Client: The target is a bacterial PepSY domain-containing protein: MAIAPSVSADDKPPRNAKPLSEIIKNLENTGYSPIVDVDYDDNQGWEIKAYRNNQKRELKVNPVSGDILSDKQED

The starting binder is a nanobody, numbered sequentially along its chain: EVQLVESGGGLVQPGGSLTLSCAASGFTSSPIYMAWYRQAPGKKRELVAYILSDGHTNYMKSVKGRFTISRDNAKNSVYLQMNSLRAEDTAVYYCAAIGRSRLRLYWGQGTLVTVSS

Folding the sequences together gives this model.
Amino acid sequence: MAIAPSVSADDKPPRNAKPLSEIIKNLENTGYSPIVDVDYDDNQGWEIKAYRNNQKRELKVNPVSGDILSDKQED
Amino acid sequence: EVQLVESGGGLVQPGGSLTLSCAASGFTSSPIYMAWYRQAPGKKRELVAYILSDGHTNYMKSVKGRFTISRDNAKNSVYLQMNSLRAEDTAVYYCAAIGRSRLRLYWGQGTLVTVSS
């Protein structure tokens, strides 16, 4: 019999995800500052809006690694 | 269920000060992210400042040194001390926080700040 922890199936990040506060600080340190909108989606991970170089960016961020999966300019 | 209620707005002369307060209810624990945003007539809503549950803060460039954000986790409240107010600070100020059941911003109703002679 195998007992393994499962990834959460509800509408929150996996249990091994980085805290949101760490995600925000890492984005700031990478040059995405300030953070102006945050949402989490089970299929997309973090959906974050932030400024970089005075341009508003729409980011998708992996909740476990904190990697930026996509970065698109918002008009 | 989740409610954010702002207070403290009003009319103030240039160079004056105001303190905005926001009481959050309906959260089961202290929100991770609490913030103030503002919207001036004819402009898009913009961030003013945010504060994380561990006390980390960030500010819009135009308000650094004049505005101070703080929070009281026991009361689930966030405050904005606004000093050296200018006409361009005139706006409706909105409290915001990130909820736990869906990690997205929740918004208050807004409080009007008018800076005028």

Consultant: The structures and outcomes that follow are computed predictions, plausible but not confirmed by measurement.

Client: So if I introduce Y50D/S101E/L103N, does predicted binding go down?

Consultant: Yes, it is predicted to drop sharply, and no reliable complex emerges. In the starting binder, Tyr50 lies against target Ile24, Pro34 and Ile35 and hydrogen-bonds to Glu28 and the Ile35 backbone. Binder Leu103 nestles against target Pro13, Tyr40 and Trp46, while Ser101 has no regular partner. Polar replacements probably suit those greasy patches poorly, though no single substitution can be blamed. The starting design remains the reference, the best so far, on which each candidate is built.

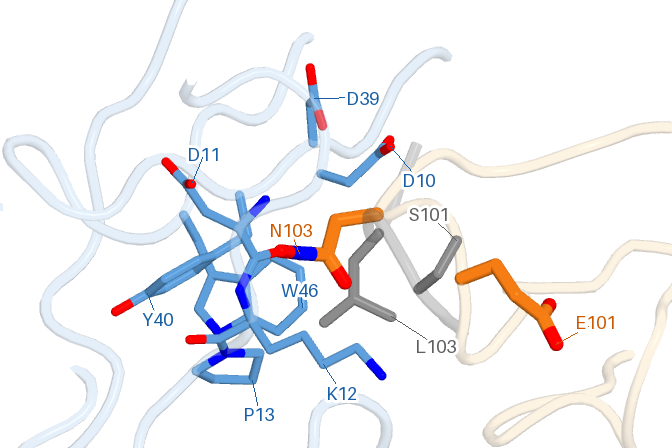
L103N and S101E near target Asp11, Pro13, Tyr40 and Trp46, with old side chains gray, new ones orange and target residues blue. These views use one predicted model apiece and draw its polar contacts as dashes; a bond that most other predictions lack is treated as absent in the text.

Client: True or false: Y33L/D54E/I98L would boost the binder's predicted affinity.

Consultant: False; computed affinity falls steeply, with no dependable placement. Binder Tyr33 originally touches target Ile24 and hydrogen-bonds to the Ile35 backbone, which a leucine side chain cannot do. Binder Asp54 forms a salt bridge with target Lys25, and binder Ile98 meets target Leu20 and Val38. Their replacements keep the chemistry but alter reach or branching, so any of the three could contribute.

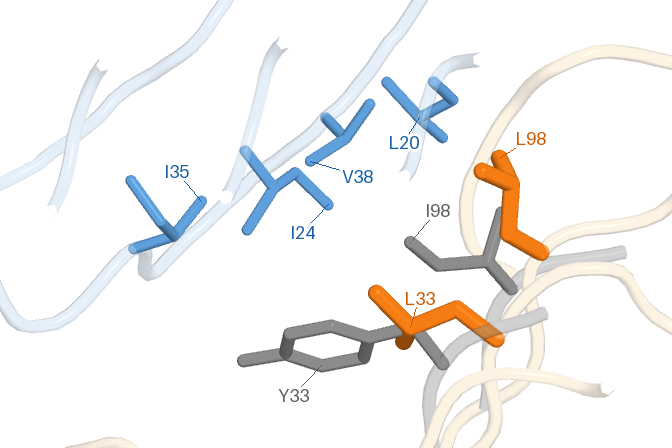
I98L and Y33L beside target Leu20, Ile24, Ile35 and Val38.

Client: Does the D54L variant show enhanced modelled affinity over the reference?

Consultant: No, it is greatly diminished in the prediction, and the binder's position becomes uncertain. Leucine cannot keep this CDR2 residue's salt bridge to target Lys25, which suggests that a polar partner matters beside that helix.

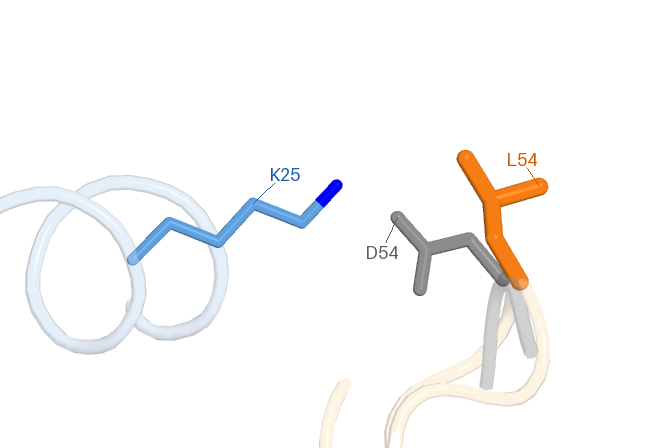
D54L beside target Lys25.

Client: Would R102N tighten or loosen the predicted grip on the target?

Consultant: Loosen it, by the prediction, leaving no clear docking arrangement. Arg102, in the binder's CDR3, has no consistent target contact in the reference, so the contacts don't explain the loss.

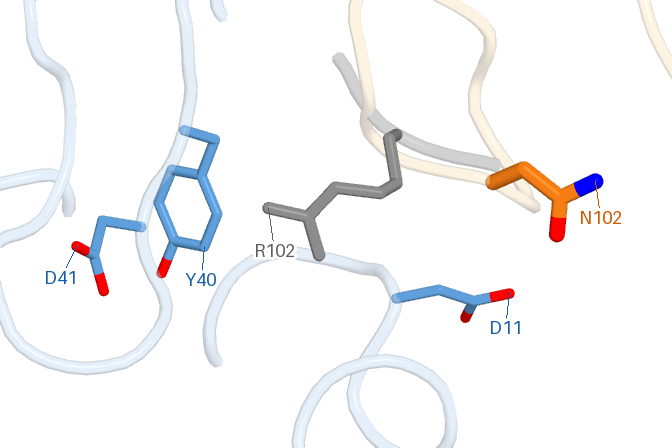
R102N near target Asp11, Tyr40 and Asp41.

Client: If I introduce S101T, does computed binding go down?

Consultant: No, it is expected to hold steady. Binder Ser101 has no lasting contact, and threonine only grazes target Asp10 and Lys12, apparently too lightly to matter. The reference keeps serine.

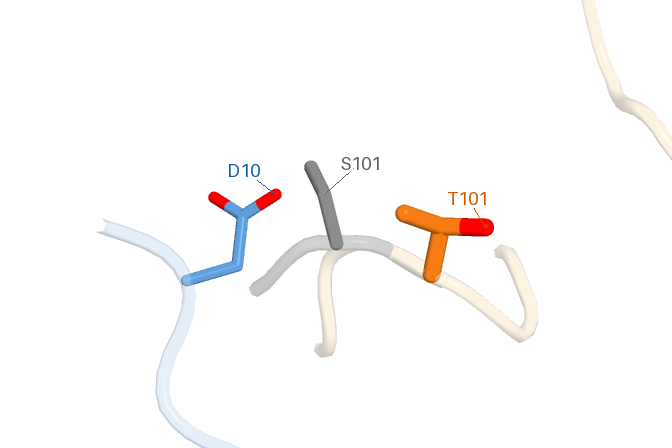
S101T near target Asp10.

Client: True or false: Y33F/N58Y/S101R would boost modelled affinity.

Consultant: False; predicted affinity goes far down, without a trustworthy complex. Phenylalanine lacks the hydroxyl that links binder Tyr33 to the target's Ile35 backbone. Binder Asn58 hydrogen-bonds to target Glu28 and Ser33 and rests on Pro34, an arrangement that a bulky tyrosine may disrupt. These effects can't be separated from each other or from S101R.

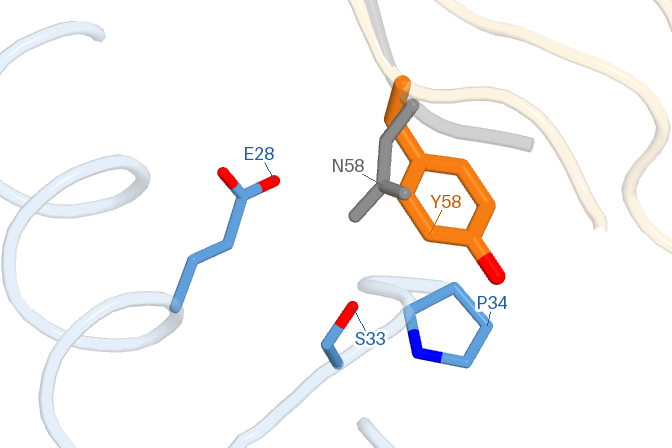
N58Y beside target Glu28, Ser33 and Pro34.

Client: Does S101K show enhanced predicted affinity over the reference?

Consultant: No, the two are computed to be comparable. The lysine merely brushes target Asp10, forming no salt bridge despite their opposite charges. As with threonine, the position seems tolerant but unproductive, and the substitution isn't kept.

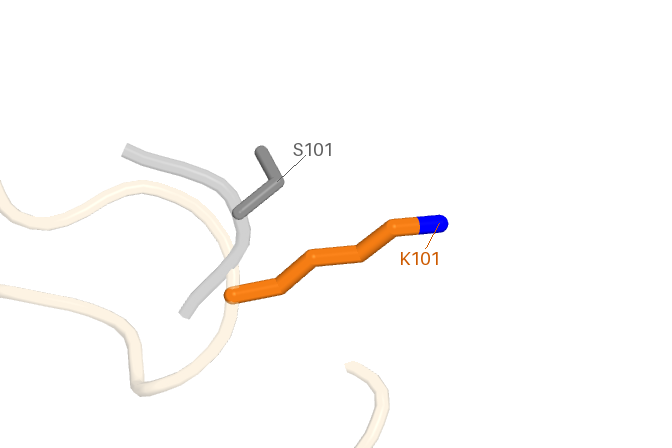
S101K, with no target residue near enough to draw.

Client: Would R102G tighten or loosen the modelled grip?

Consultant: It is predicted to loosen it greatly, and the binder finds no settled position. Again, no steady contact of binder Arg102 accounts for this. Both glycine and asparagine remove a positive charge near an acidic part of the target, and glycine may also make the loop floppier, but that is inference.

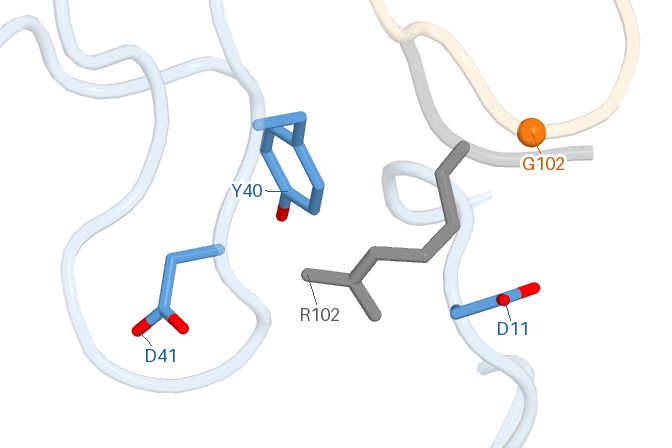
R102G laid onto the reference pose, near target Asp11, Tyr40 and Asp41.

Client: So if I introduce I32W, does predicted binding go down?

Consultant: Yes, computed binding drops a long way, with no credible docking. Ile32, in the binder's CDR1, sits against Leu20 on the target's helix. Tryptophan is also hydrophobic, but its double ring is probably too large for the space.

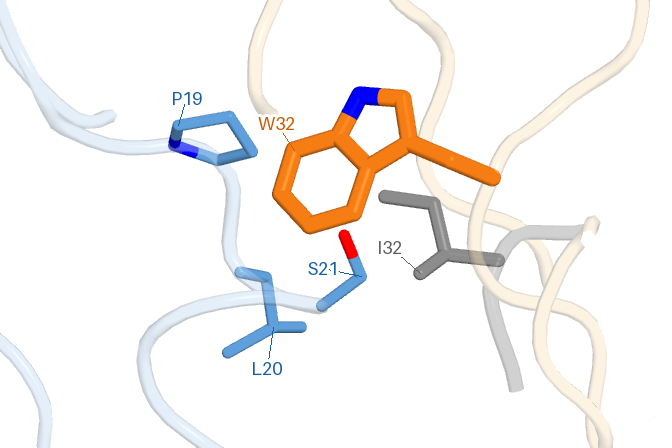
I32W beside target Pro19, Leu20 and Ser21.

Client: True or false: N58Y/R102Q/R104G would boost computed affinity.

Consultant: False; affinity is expected to fall heavily, and the complex is unresolved. The candidate replaces binder Asn58, with its hydrogen bonds to target Glu28 and Ser33, and removes two CDR3 arginines, of which Arg104 skims target Val38 and Asp39. Both candidates containing N58Y fare badly, but neither isolates it.

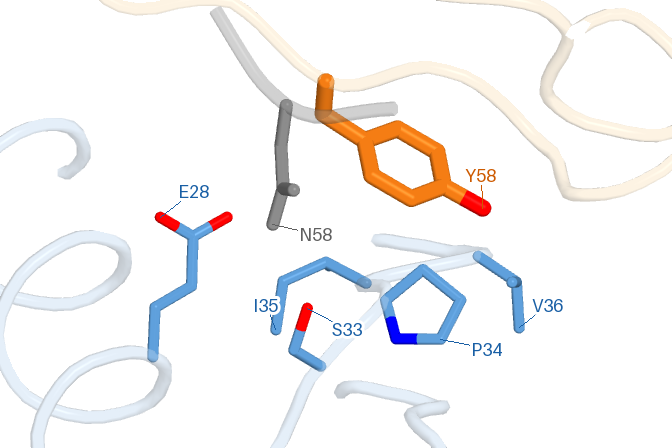
N58Y among target Glu28, Ser33, Pro34, Ile35 and Val36.

Client: Does the L103F variant show enhanced modelled affinity?

Consultant: No, predicted affinity is comparable. Phenylalanine keeps binder Leu103's contacts with target Pro13 and Trp46 but loses Tyr40. This patch seems to accept either hydrophobic side chain without rewarding the larger one, so leucine stays.

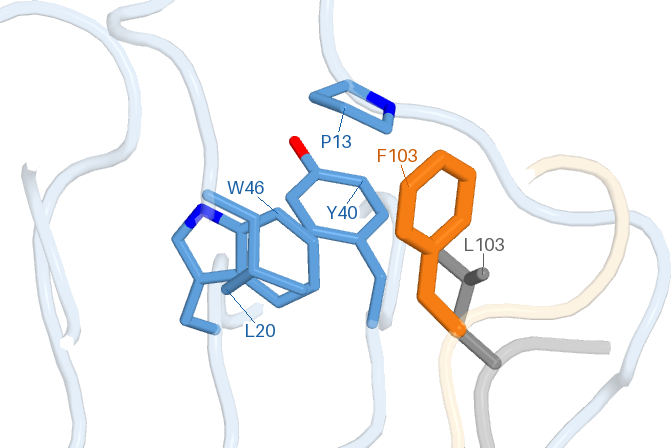
L103F among target Pro13, Leu20, Tyr40 and Trp46.

Client: Would D54N tighten or loosen the predicted grip?

Consultant: Loosen it, according to the model, and the placement becomes unreliable. Asparagine is about the size of aspartate but lacks the charge for a salt bridge with target Lys25. Together with the larger loss for leucine, this suggests that binder position 54 favors an acid.

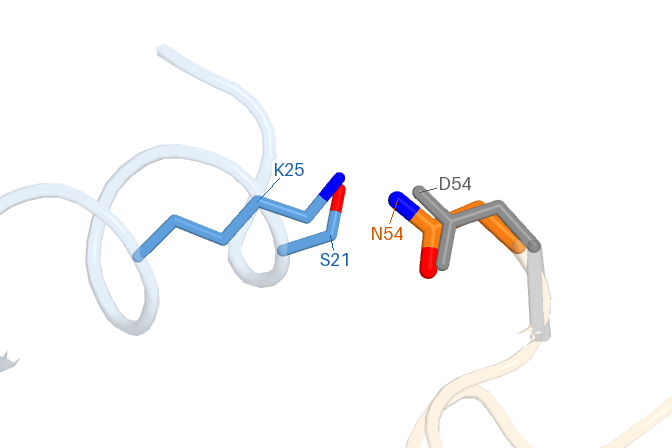
D54N laid onto the reference pose, beside target Ser21 and Lys25.

Client: If I introduce P31I/R100Y/R102P, does modelled binding go down?

Consultant: Yes, it is predicted to drop. None of these binder positions holds a steady target contact before or after, but others change. Binder Tyr33 loses its bond to the target's Ile35 backbone, binder Tyr37 switches its backbone bond from target Val36 to Ile35, and binder Leu47 leaves Val36. The effect looks indirect, perhaps through altered loop shape.

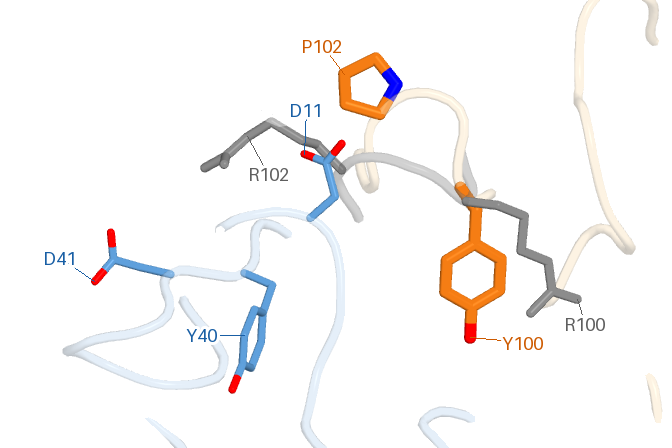
R102P and R100Y near target Asp11, Tyr40 and Asp41.

Client: True or false: L105S would boost predicted affinity.

Consultant: True, computed affinity goes up. Leu105, in the binder's CDR3, lies against target Asp37, whereas serine hydrogen-bonds to Asp39 on the same strand. A small hydroxyl group plausibly suits this acidic surface better than a hydrocarbon does.

The binder also shifts. Its Tyr33 gives up the target's Ile35 backbone to pack against Leu20 and Val38. Its framework Tyr37 trades a hydrogen bond with the target's Val36 backbone for one with Asp37, and its Leu47 leaves target Pro34. The gain may owe something to this whole rearrangement. L105S is carried forward in the new reference.

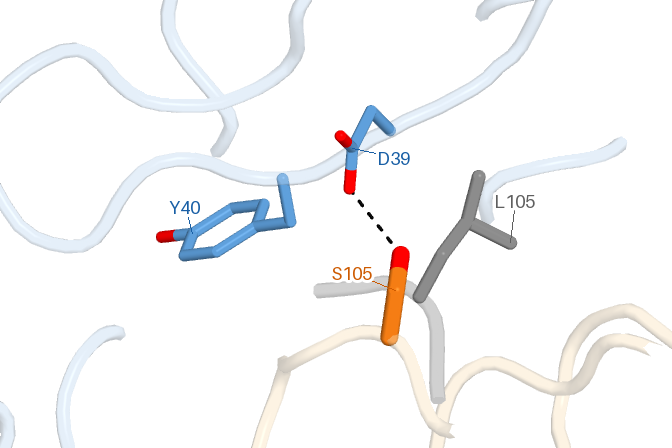
L105S near target Asp39 and Tyr40, with the old binder laid onto the new pose.

Client: Does I32V/S53D/D54E show enhanced modelled affinity over that reference?

Consultant: Yes, it is predicted to be enhanced. Binder Asp54 by now hydrogen-bonds to target Ser21, and glutamate keeps both that bond and the charge. Binder Val32 only brushes target Leu20 and Trp46, where isoleucine packed against Leu20, and binder position 53 has no regular partner either way. These contacts don't explain the gain or single out a substitution. All three enter the reference.

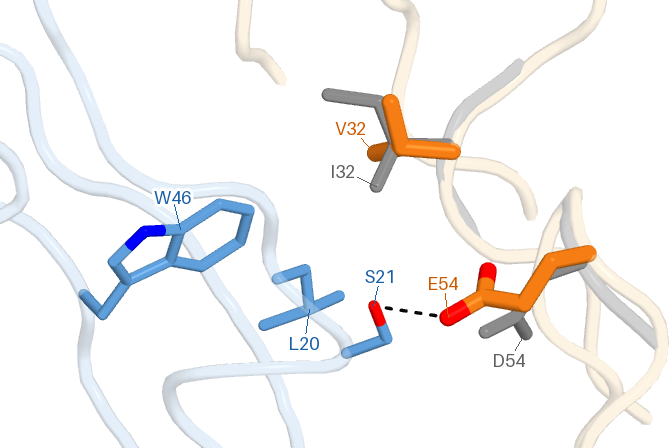
D54E and I32V near target Leu20, Ser21 and Trp46.

Client: Would Y50R/N58E/R102E tighten or loosen the computed grip?

Consultant: Loosen it severely, the prediction says, with no convincing complex. In this reference, binder Arg102 forms a salt bridge with target Asp11, which glutamate would probably repel. Binder Asn58 lightly touches target Glu28 and Ile35, so an acid there may be repelled too. Y50R meanwhile puts a charge where the binder's ring covers target Ile24 and Ile35. Each could contribute.

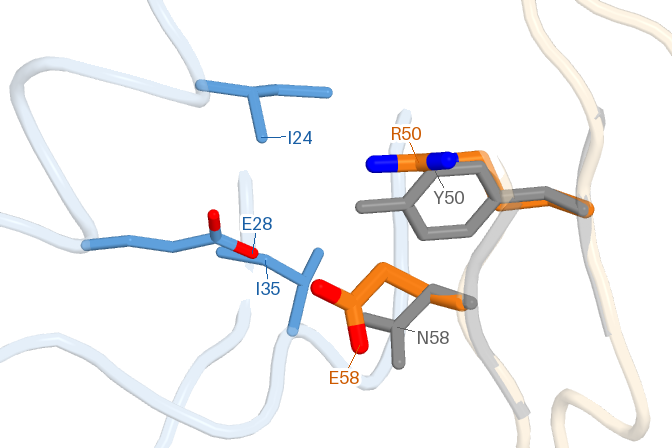
Y50R and N58E laid onto the reference pose, beside target Ile24, Glu28 and Ile35.

Client: So if I introduce S105L, does predicted binding go down?

Consultant: Yes, modelled binding drops sharply. The restored leucine loses the hydrogen bond to target Asp39 and scarcely reaches Asp37 and Val38. The binder shifts again: its Tyr33 and Tyr37 recover their old backbone bonds and its Val32 settles on target Leu20, but Tyr33 leaves target Leu20 and Val38, and Tyr37 loses its bond to target Asp37. This reversal supports the idea that Ser105 stabilizes the more favorable arrangement, and serine stays.

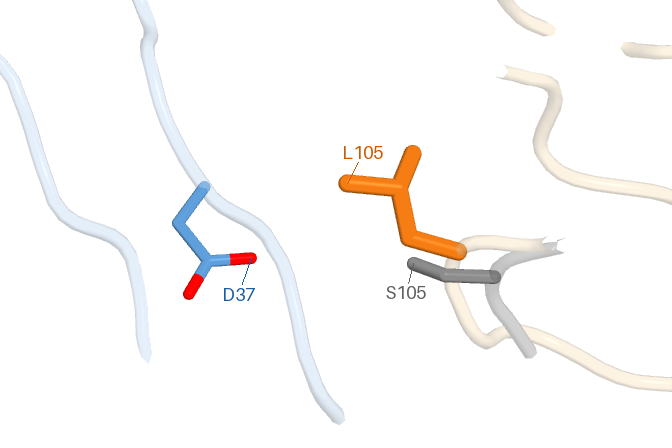
S105L near target Asp37, with the old binder laid onto the new pose.

Client: True or false: L52F would boost modelled affinity.

Consultant: False; predicted affinity falls a long way. Like Leu52 in the binder's CDR2, phenylalanine contacts target Leu20, Ser21 and Ile24. Binder Tyr50 and Asn58 gain hydrogen bonds to target Glu28, and binder His56 meets target Lys25, but binder Tyr37 and Ile98 lose their packing against target Asp37 and Asp39, respectively. The larger ring may favor helix contacts at the strand's expense, though that doesn't clearly explain so large a loss.

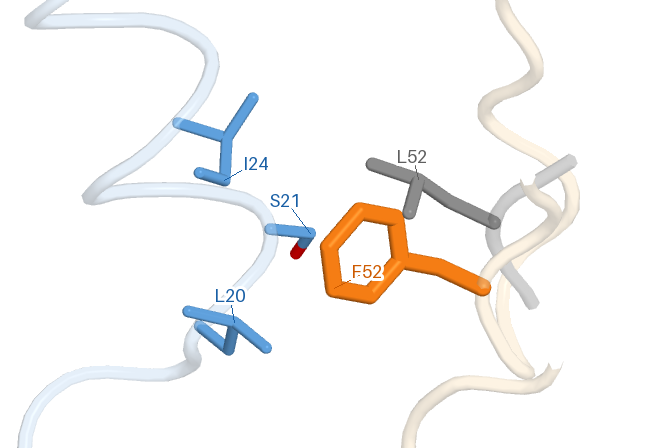
L52F against target Leu20, Ser21 and Ile24.

Client: Does Y50F/H56N/I98Y show enhanced predicted affinity over the reference?

Consultant: No, computed affinity is much diminished, and the binder can't be placed with confidence. Its Ile98 fits against target Val38, Asp39 and Trp46, where tyrosine may be too bulky. Y50F keeps the ring that covers target Ile24 and Ile35, and binder His56 only grazes target Ser21. Those two substitutions look milder, but neither can be ruled out.

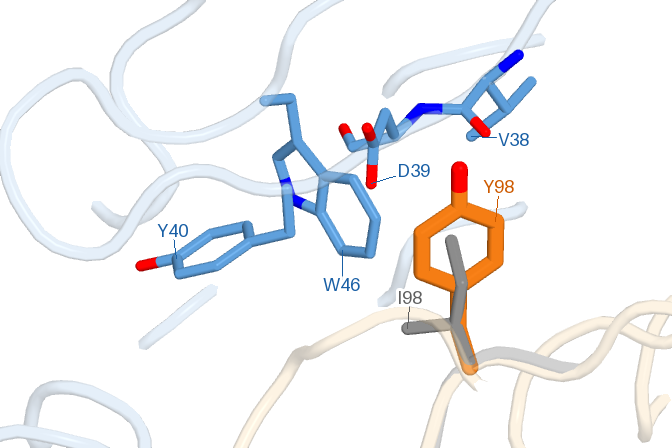
I98Y laid onto the reference pose, near target Val38, Asp39, Tyr40 and Trp46.

Client: Which design comes out best overall?

Consultant: The one carrying I32V/S53D/D54E/L105S. It is predicted to bind far better than the start, with moderate confidence in its interface: EVQLVESGGGLVQPGGSLTLSCAASGFTSSPVYMAWYRQAPGKKRELVAYILDEGHTNYMKSVKGRFTISRDNAKNSVYLQMNSLRAEDTAVYYCAAIGRSRLRSYWGQGTLVTVSS

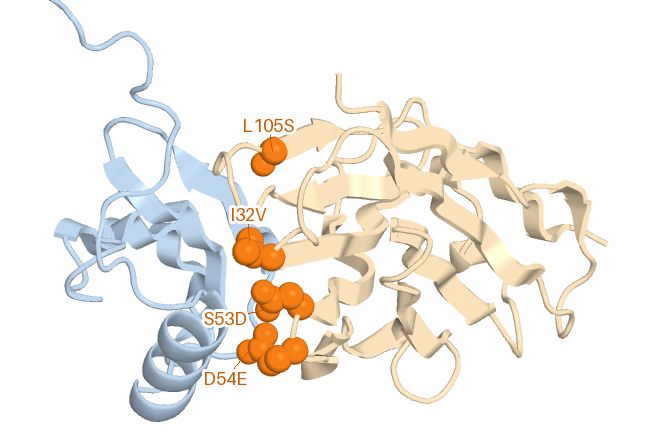
The whole final complex, with the target pale blue, the binder pale orange and side chains that differ from the start as orange spheres.

Client: What does this target want from a binder?

Consultant: The predictions favor a closely fitted hydrophobic center. Binder Tyr33, Tyr50 and Leu52 together cover target Leu20, Ile24, Ile35 and Val38, and binder Leu47 meets target Val36. Binder Ile98 lies against target Val38 and Trp46, while leucine or phenylalanine at binder position 103 covers target Pro13 and Trp46.

Around that center, they favor matched polar partners: binder Ser105 for target Asp39, binder Tyr37 for target Asp37, binder Arg102 for target Asp11, and an acid at binder position 54, here glutamate bonded to target Ser21. Ser105 has the clearest support, since it is compared with leucine alone in both directions. Binder position 101 tolerates threonine or lysine without benefit.

On the binder, the predictions disfavor large rings at 32 and 52, leucine at 105, and losing the charge at 54 or 102. Less certainly, because those substitutions come only in groups, they also argue against charged or small polar side chains at 50 and 103, and against tyrosine at 58 or 98.